The target was a DUF1987 domain-containing protein from Bacteroidota.

Target sequence: MSDLKTSEKLVIEPTFTTPEIIFDPSNNRFFIGGNSYPENSLKFYSPVLAWLEQFVQRHTPRPEPLVLEVKLEYFNTSTAKVLLDLFRHFEALHEKGQPVQIRWVYLQEDTEMEDAGLDYQAAVKVPFELVPINDPEA

Starting minibinder: NMTREERKEYKEKELSELFGIEEPDEIKIMSDLIDKFLDKFGGRSNDYILKRLAVHLGVALEKYAKAQ

Co-folded model of the target and the binder:
Amino acid sequence: MSDLKTSEKLVIEPTFTTPEIIFDPSNNRFFIGGNSYPENSLKFYSPVLAWLEQFVQRHTPRPEPLVLEVKLEYFNTSTAKVLLDLFRHFEALHEKGQPVQIRWVYLQEDTEMEDAGLDYQAAVKVPFELVPINDPEA
Amino acid sequence: NMTREERKEYKEKELSELFGIEEPDEIKIMSDLIDKFLDKFGGRSNDYILKRLAVHLGVALEKYAKAQ
């Protein structure tokens, strides 16, 4: 019999072309980082979006903020559309009463990443913070 | 100038397939946004333009769908 807790988190290890993804509600850890230019974006992201859909359906709001950290070094056009869809799931959590914040972490000299962050900040209806850093390990 | 128009149609068809667009009004929204972005960002890489366009087009089409 499967343990419901063994299916409560999503962990995907990074590759050279796909990001690390950690969605761990028990530890309040939500993270996407690394590089995202999968050969087939639908194939890579479909289980991620499916997991989020179920999480939104089953989640009971709590007072602690749910913070998604996005720390991508690069992403391609197909990822750009997927990220919007992904952020819409976090908006749905917020609409259910869960405090939500998104942090867009990028190297401060990476003006293309900054411009992308500004686009998402304008497009999403939850707090969306642009977080420039000097050191990729920060 | 049919060759240029054929190339534009092919490029727009590829972008339409990315977003699943077949509605004529939505195609016009996409075409107008492509023209606007090329005018504003034509000196930037195609990758930069397309990433920015993907977000703006997604939002515009969501607003259109809600208005229907």
């Amino acid at each position: 019999m499967s343990d419901l807790k063994t299916s409560e988190k999503l962990v995907i290890e990074p590759t050279f072309t796909t990001p690390e993804i950690i969605f761990d509600p028990s530890n309040n850890r939500f993270f996407i980082g690394g590089n995202s230019y999968p050969e087939n974006s639908l194939k890579f992201y479909s289980p991620v979006l499916a997991w989020l859909e179920q999480f939104v359906q089953r989640h009971t709001p709590r007072p602690e903020p749910l913070v998604l950290e996005v720390k991508l070094e690069y992403f391609n056009t197909s990822t750009a559309k997927v990220l919007l869809d992904l952020f819409r799931h976090f908006e749905a959590l917020h609409e259910k009463g869960q405090p939500v914040q998104i942090r867009w972490v990028y190297l401060q000299e990476d003006t293309e990443m900054e411009d992308a962050g500004l686009d998402y900040q304008a497009a999403v209806k939850v707090p969306f913070e642009l977080v420039p850093i000097n050191d990729p390990e920060a | 100038n049919m060759t240029r128009e054929e190339r534009k149609e092919y490029k727009e068809k590829e972008l339409s397939e990315l977003f699943g667009i077949e509605e004529p009004d939505e195609i016009k929204i996409m075409s107008d946004l492509i023209d606007k972005f090329l005018d504003k960002f034509g000196g930037r890489s195609n990758d930069y333009i397309l990433k920015r366009l993907a977000v703006h087009l997604g939002v515009a089409l969501e607003k259109y769908a809600k208005a229907q």

Every structure and binding effect here was computed rather than measured.

## Mutant 1

We began with Lys51Glu+Ala54Leu+Glu62Leu, all in the binder's third helix. The starting design had no reliable placement on the target, so the original contacts were unknown. Swapped into that design, these edits impaired predicted binding. The mutant could not be placed either, which left the loss unexplained, and the start remained the working design.

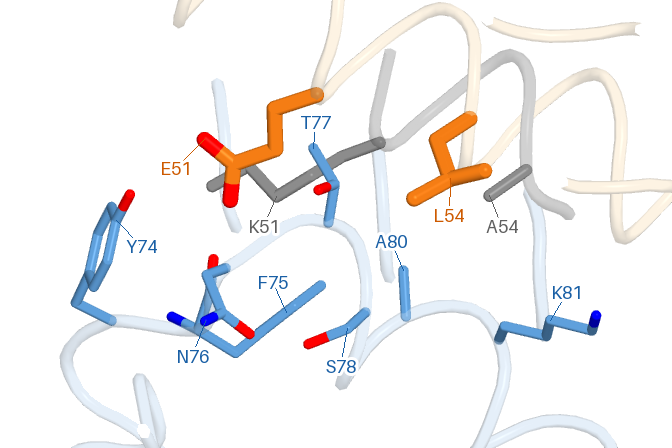
Lys51Glu and Ala54Leu with target Tyr74 through Ser78, Ala80 and Lys81, showing old side chains in gray, new ones in orange and target residues in blue. Only one of the repeated predictions is pictured each time, with dashes for its possible hydrogen bonds; a bond that most other predictions lack is treated as absent in the text.

## Mutant 2

Leu50Lys changed another third-helix residue whose contacts were unknown. Its effect on predicted binding was strongly favorable, and it was carried forward. The binder now had a credible pose, with its Lys50 against target Thr77. Lysine's long hydrocarbon stem can pack much as leucine does, so that contact alone did not explain the gain.

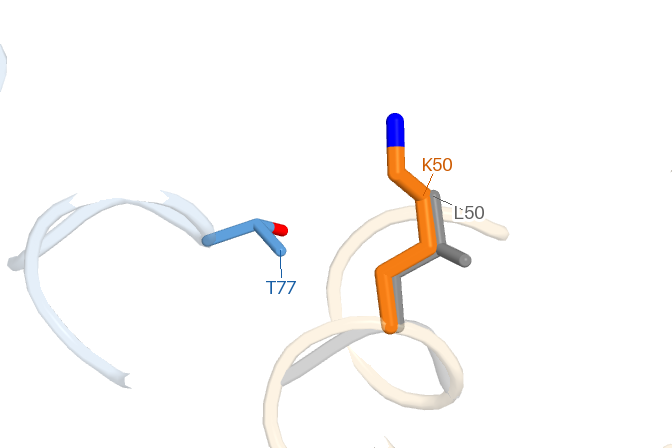
Leu50Lys beside target Thr77.

## Mutant 3

Ile27Lys replaced a second-helix residue with no lasting target contact. It appeared beneficial to modelled binding and joined the working design. Lys27 made no lasting contact either, but binder Leu18 now rested against target Ser78 and Lys81, suggesting an indirect effect on how the first helix sat.

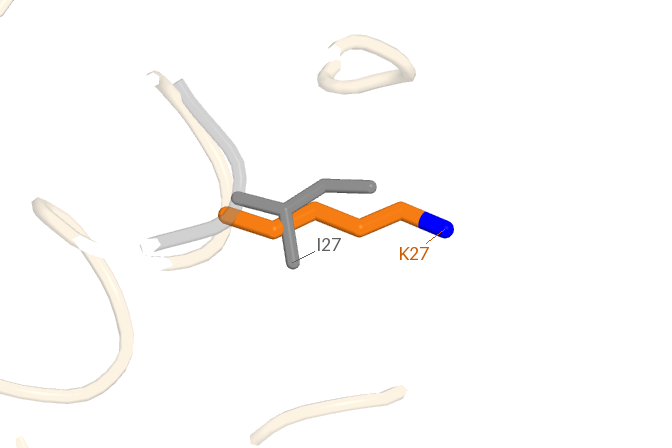
Ile27Lys, with no target residue near enough to draw.

## Mutant 4

Ala54Trp enlarged a third-helix residue that grazed target Thr77, Ala80 and Lys81. Where this edit was made, predicted affinity fell sharply. The tryptophan lay against Thr77 and Lys81, and binder Asp47 gained a hydrogen bond to Thr77, but binder Leu18 left target Ser78 and Lys81. The bulky ring probably wedged the first helix away.

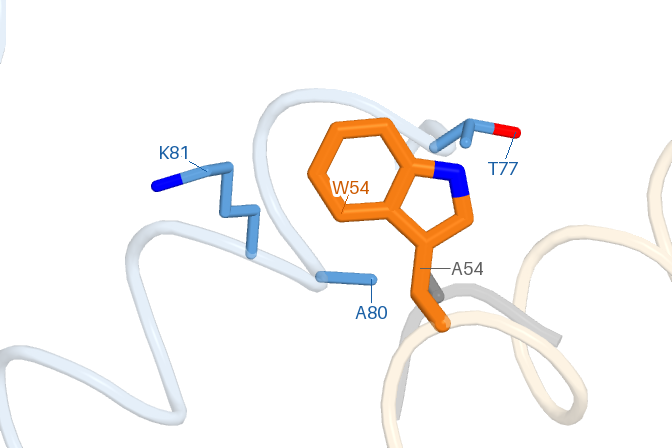
Ala54Trp among target Thr77, Ala80 and Lys81.

## Mutant 5

Glu62Leu, now alone, removed a third-helix salt bridge to target Arg88. Swapped into the working design, it severely impaired predicted binding. No dependable pose remained. Leucine cannot pair with arginine's charge, so that bridge may have helped anchor the helix.

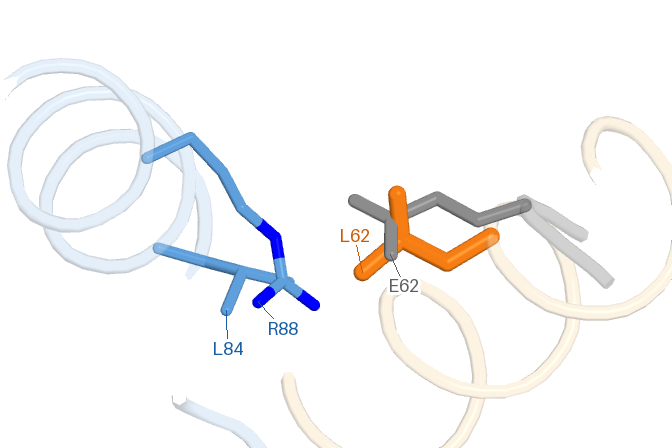
Glu62Leu laid onto the earlier pose, with target Leu84 and Arg88.

## Mutant 6

Next came Tyr48Lys+His56Arg+Lys66Met, along the third helix. Tyr48 had leaned on target Glu112 and Asp115, hydrogen bonding to the latter. His56 had touched and hydrogen bonded to target Asp119, while Lys66 sat near the like charge of target Lys125. The combined effect on computed binding was highly detrimental. The binder lost its defined placement, perhaps through losing those hydrogen bonds, though no edit could be singled out.

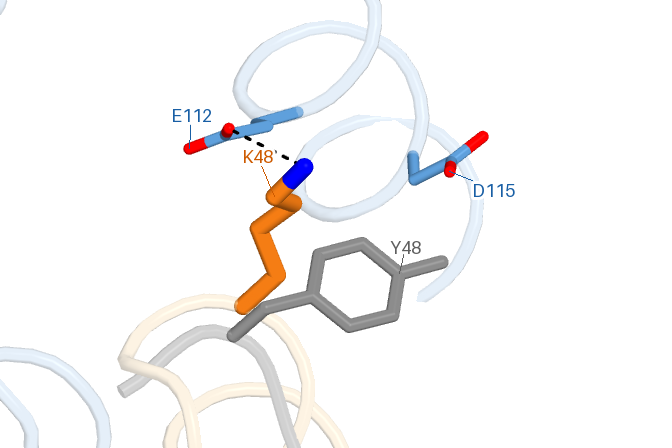
Tyr48Lys with target Glu112 and Asp115.

## Mutant 7

Ser45Arg altered a binder loop residue that brushed target Glu112. It appeared very detrimental to predicted binding. Although arginine could in principle pair with glutamate, no trustworthy pose emerged. The loop may have needed serine's small size.

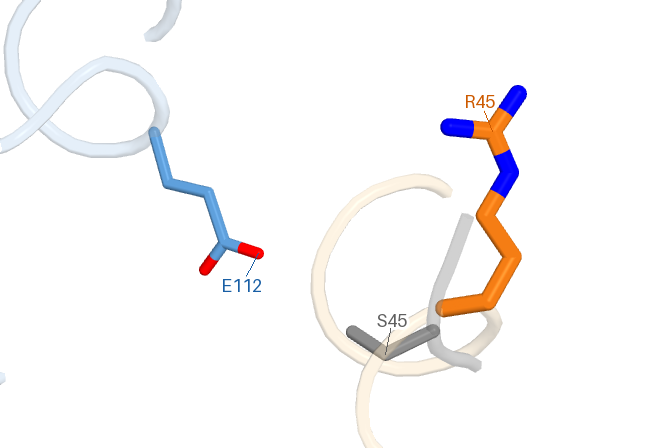
Ser45Arg near target Glu112.

## Mutant 8

Tyr48Leu+Val55Leu+Lys66Arg returned us to the third helix. Tyr48 had engaged target Glu112 and Asp115, Val55 had nestled against target Asp119 and Tyr120, and Lys66 had neighbored target Lys125. With these edits, expected affinity dropped steeply.

Leu48 kept only Glu112, while Leu55 additionally reached target Leu84. Binder Lys50 and Arg52 lost their packing against target Thr77 and Asp115, respectively. Binder His56 lost its hydrogen bond to Asp119, and binder Glu62 approached the like-charged target Asp85. Together, the edits seemed to have shifted the helix.

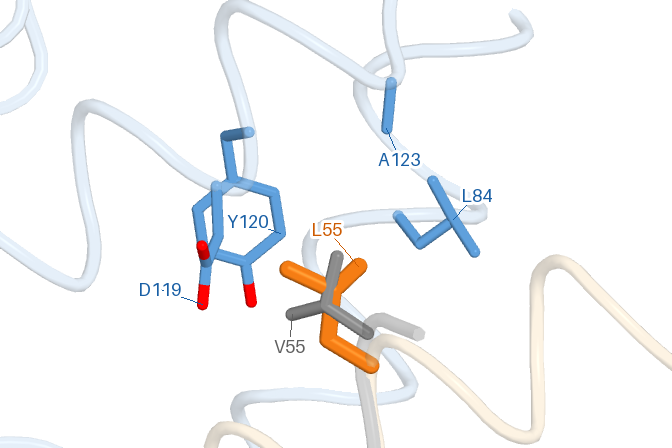
Val55Leu among target Leu84, Asp119, Tyr120 and Ala123.

## Mutant 9

Lys51Tyr replaced a third-helix lysine that hydrogen bonded to the backbone of target Phe75 and lay along Phe75, Asn76 and Ala80. Introduced into the working design, it greatly weakened predicted binding. Tyrosine kept the Phe75 interactions but traded Asn76 and Ala80 for target Ala116. A rigid ring apparently suited this site less than a flexible, positive chain.

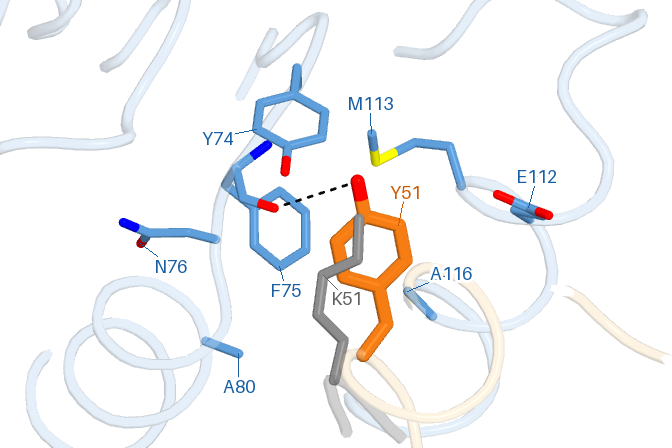
Lys51Tyr with target residues including Phe75, Asn76, Ala80 and Ala116.

## Mutant 10

Val55Glu+Gly58Ala+Glu62Ala also lay in the third helix. Val55 had contacted target Asp119 and Tyr120, Gly58 had skimmed target Leu84, and Glu62 had paired with target Arg88. The effect on modelled binding was severely detrimental. The pose became uncertain. An acid beside Asp119 and the missing salt bridge were both plausible causes.

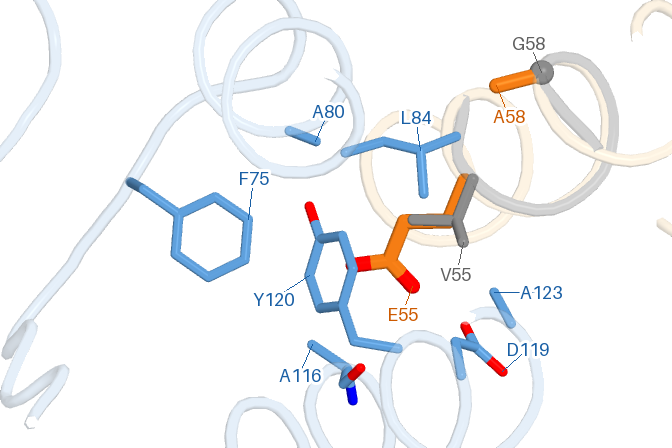
Val55Glu and Gly58Ala laid onto the earlier pose, with target residues including Leu84, Asp119 and Tyr120.

## Mutant 11

Lys28Glu reversed a second-helix charge that had no persistent target partner. It appeared detrimental to predicted binding. Glu28 found no partner either. Binder Leu18 gained a backbone hydrogen bond to target Lys81 but left Ser78, and binder Ala54 settled against target Ala80 and Lys81. These mixed changes did not clearly explain the loss.

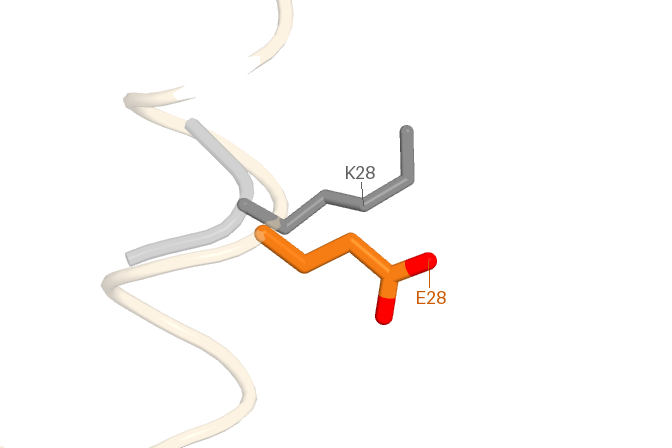
Lys28Glu, with no target residue within drawing range.

## Mutant 12

Ser45Asn revisited the loop serine that lightly touched target Glu112. Where it was made, computed affinity plunged. Asn45 held no stable target contact, and binder Glu62 moved near the negative target Asp85. With arginine also disfavored, serine may have mattered for the loop's shape.

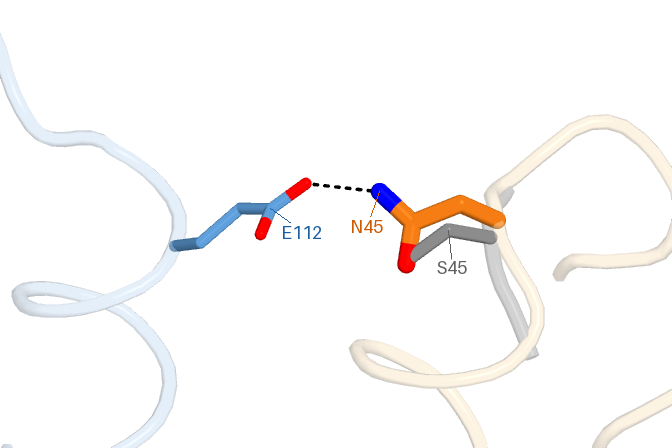
Ser45Asn near target Glu112.

## Mutant 13

Leu18Trp enlarged a first-helix residue lying across target Thr77, Ser78 and Lys81. Swapped into the working design, it left predicted binding about the same and was not kept. Tryptophan contacted only Ser78, its broader surface perhaps making up for the lost neighbors.

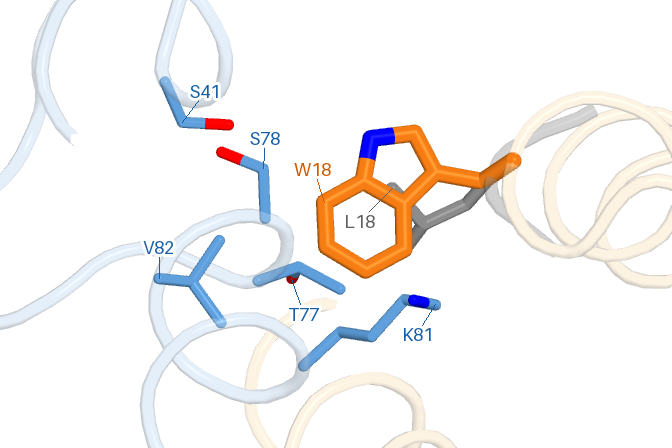
Leu18Trp with target Ser41, Thr77, Ser78, Lys81 and Val82.

## Mutant 14

Next door, Phe19Gln removed a ring that rested on target Lys81. The effect on predicted binding was strongly detrimental. Glutamine made no consistent contact, and binder Leu18 came away from target Ser78 and Lys81. The phenylalanine had probably covered the lysine's hydrocarbon stem while bracing Leu18.

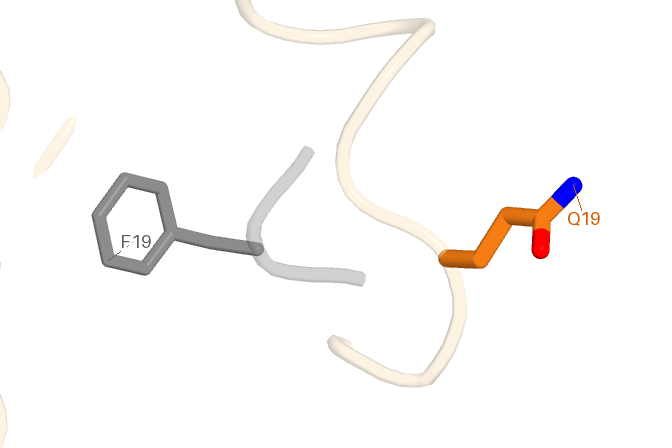
Phe19Gln, with the old binder laid onto the new pose and no target residue close enough to draw.

## Mutant 15

Asn1Ser+Asp47Glu+Lys50Leu combined an edit at the binder's tip with two in its third helix. Asn1 had no regular target contact, Asp47 had touched and hydrogen bonded to target Tyr74, and Lys50 had rested on target Thr77. The combination appeared highly beneficial to predicted binding and became the working design.

Glu47 and Leu50 kept the same interactions, and Ser1 stayed free, so the contacts did not explain the gain. Glutamate's longer reach or leucine's nonpolar surface may have improved the fit, but neither was isolated. Notice that leucine's return reversed the earlier Leu50Lys edit, so lysine was not essential there in this background.

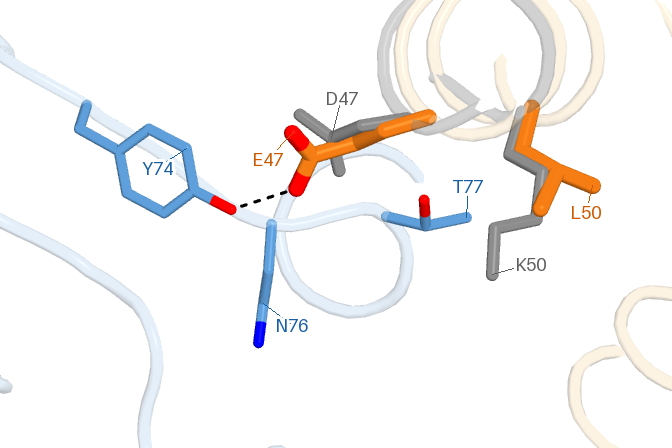
Asp47Glu and Lys50Leu with target Tyr74, Asn76 and Thr77.

## Mutant 16

Leu18Glu+Tyr48Phe+Arg52Lys spanned the first and third helices. Leu18 had covered target Thr77, Ser78 and Lys81. Tyr48 had contacted target Glu112 and hydrogen bonded to Asp115, and Arg52 had both packed against and formed salt bridges with target Asp115 and Asp119. With these edits, predicted affinity fell a long way.

Glu18 retained only Ser78, Phe48 kept its packing without the hydrogen bond, and Lys52 kept the salt bridges without the packing. Any of these losses could have contributed.

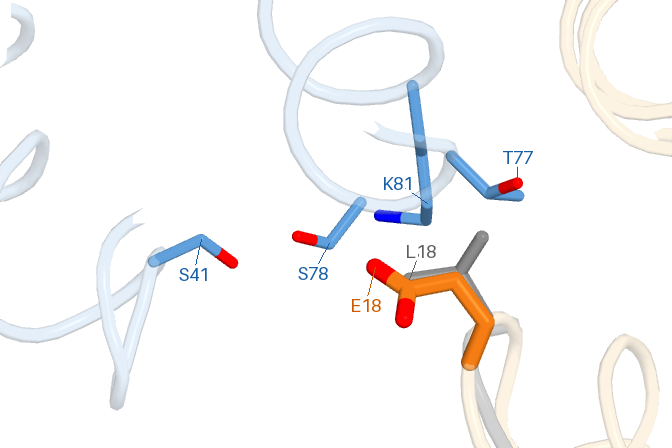
Leu18Glu with target Ser41, Thr77, Ser78 and Lys81.

## The design and its target

The best design was mutant 15, which differed from the start by Asn1Ser+Ile27Lys+Asp47Glu and was predicted to bind far better.

Final sequence: SMTREERKEYKEKELSELFGIEEPDEKKIMSDLIDKFLDKFGGRSNEYILKRLAVHLGVALEKYAKAQ

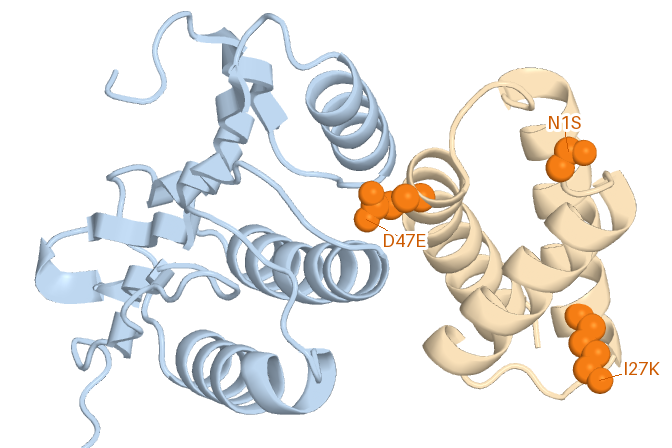
The whole final complex, with the target pale blue, the binder pale orange and side chains that differ from the start as orange spheres.

So what did this target want? The predictions favored a third helix that met the target's acidic patch with positive charges and hydrogen bond donors. Binder Tyr48 bonded to target Asp115, binder Arg52 bridged Asp115 and Asp119, and binder His56 bonded to Asp119, while Arg44 in the binder's preceding loop paired with target Glu112.

Elsewhere on that helix, they favored an acid at 47 for target Tyr74, a side chain with hydrocarbon length at 50 for target Thr77, and lysine at 51 for the backbone of target Phe75. Compact nonpolar residues suited 54 and 55, facing target Ala80 and Tyr120, and glutamate suited 62, reaching target Arg88 despite the nearby Asp85. From the first helix, they favored hydrophobic residues at 18 and 19 over target Ser78 and Lys81.

Outside the main contacts, the predictions preferred lysines at binder positions 27 and 28 and serine at 45. The clearest things to avoid were bulky rings at 51 or 54, a larger residue at 45, a polar replacement at 19, and loss of the charge at 62.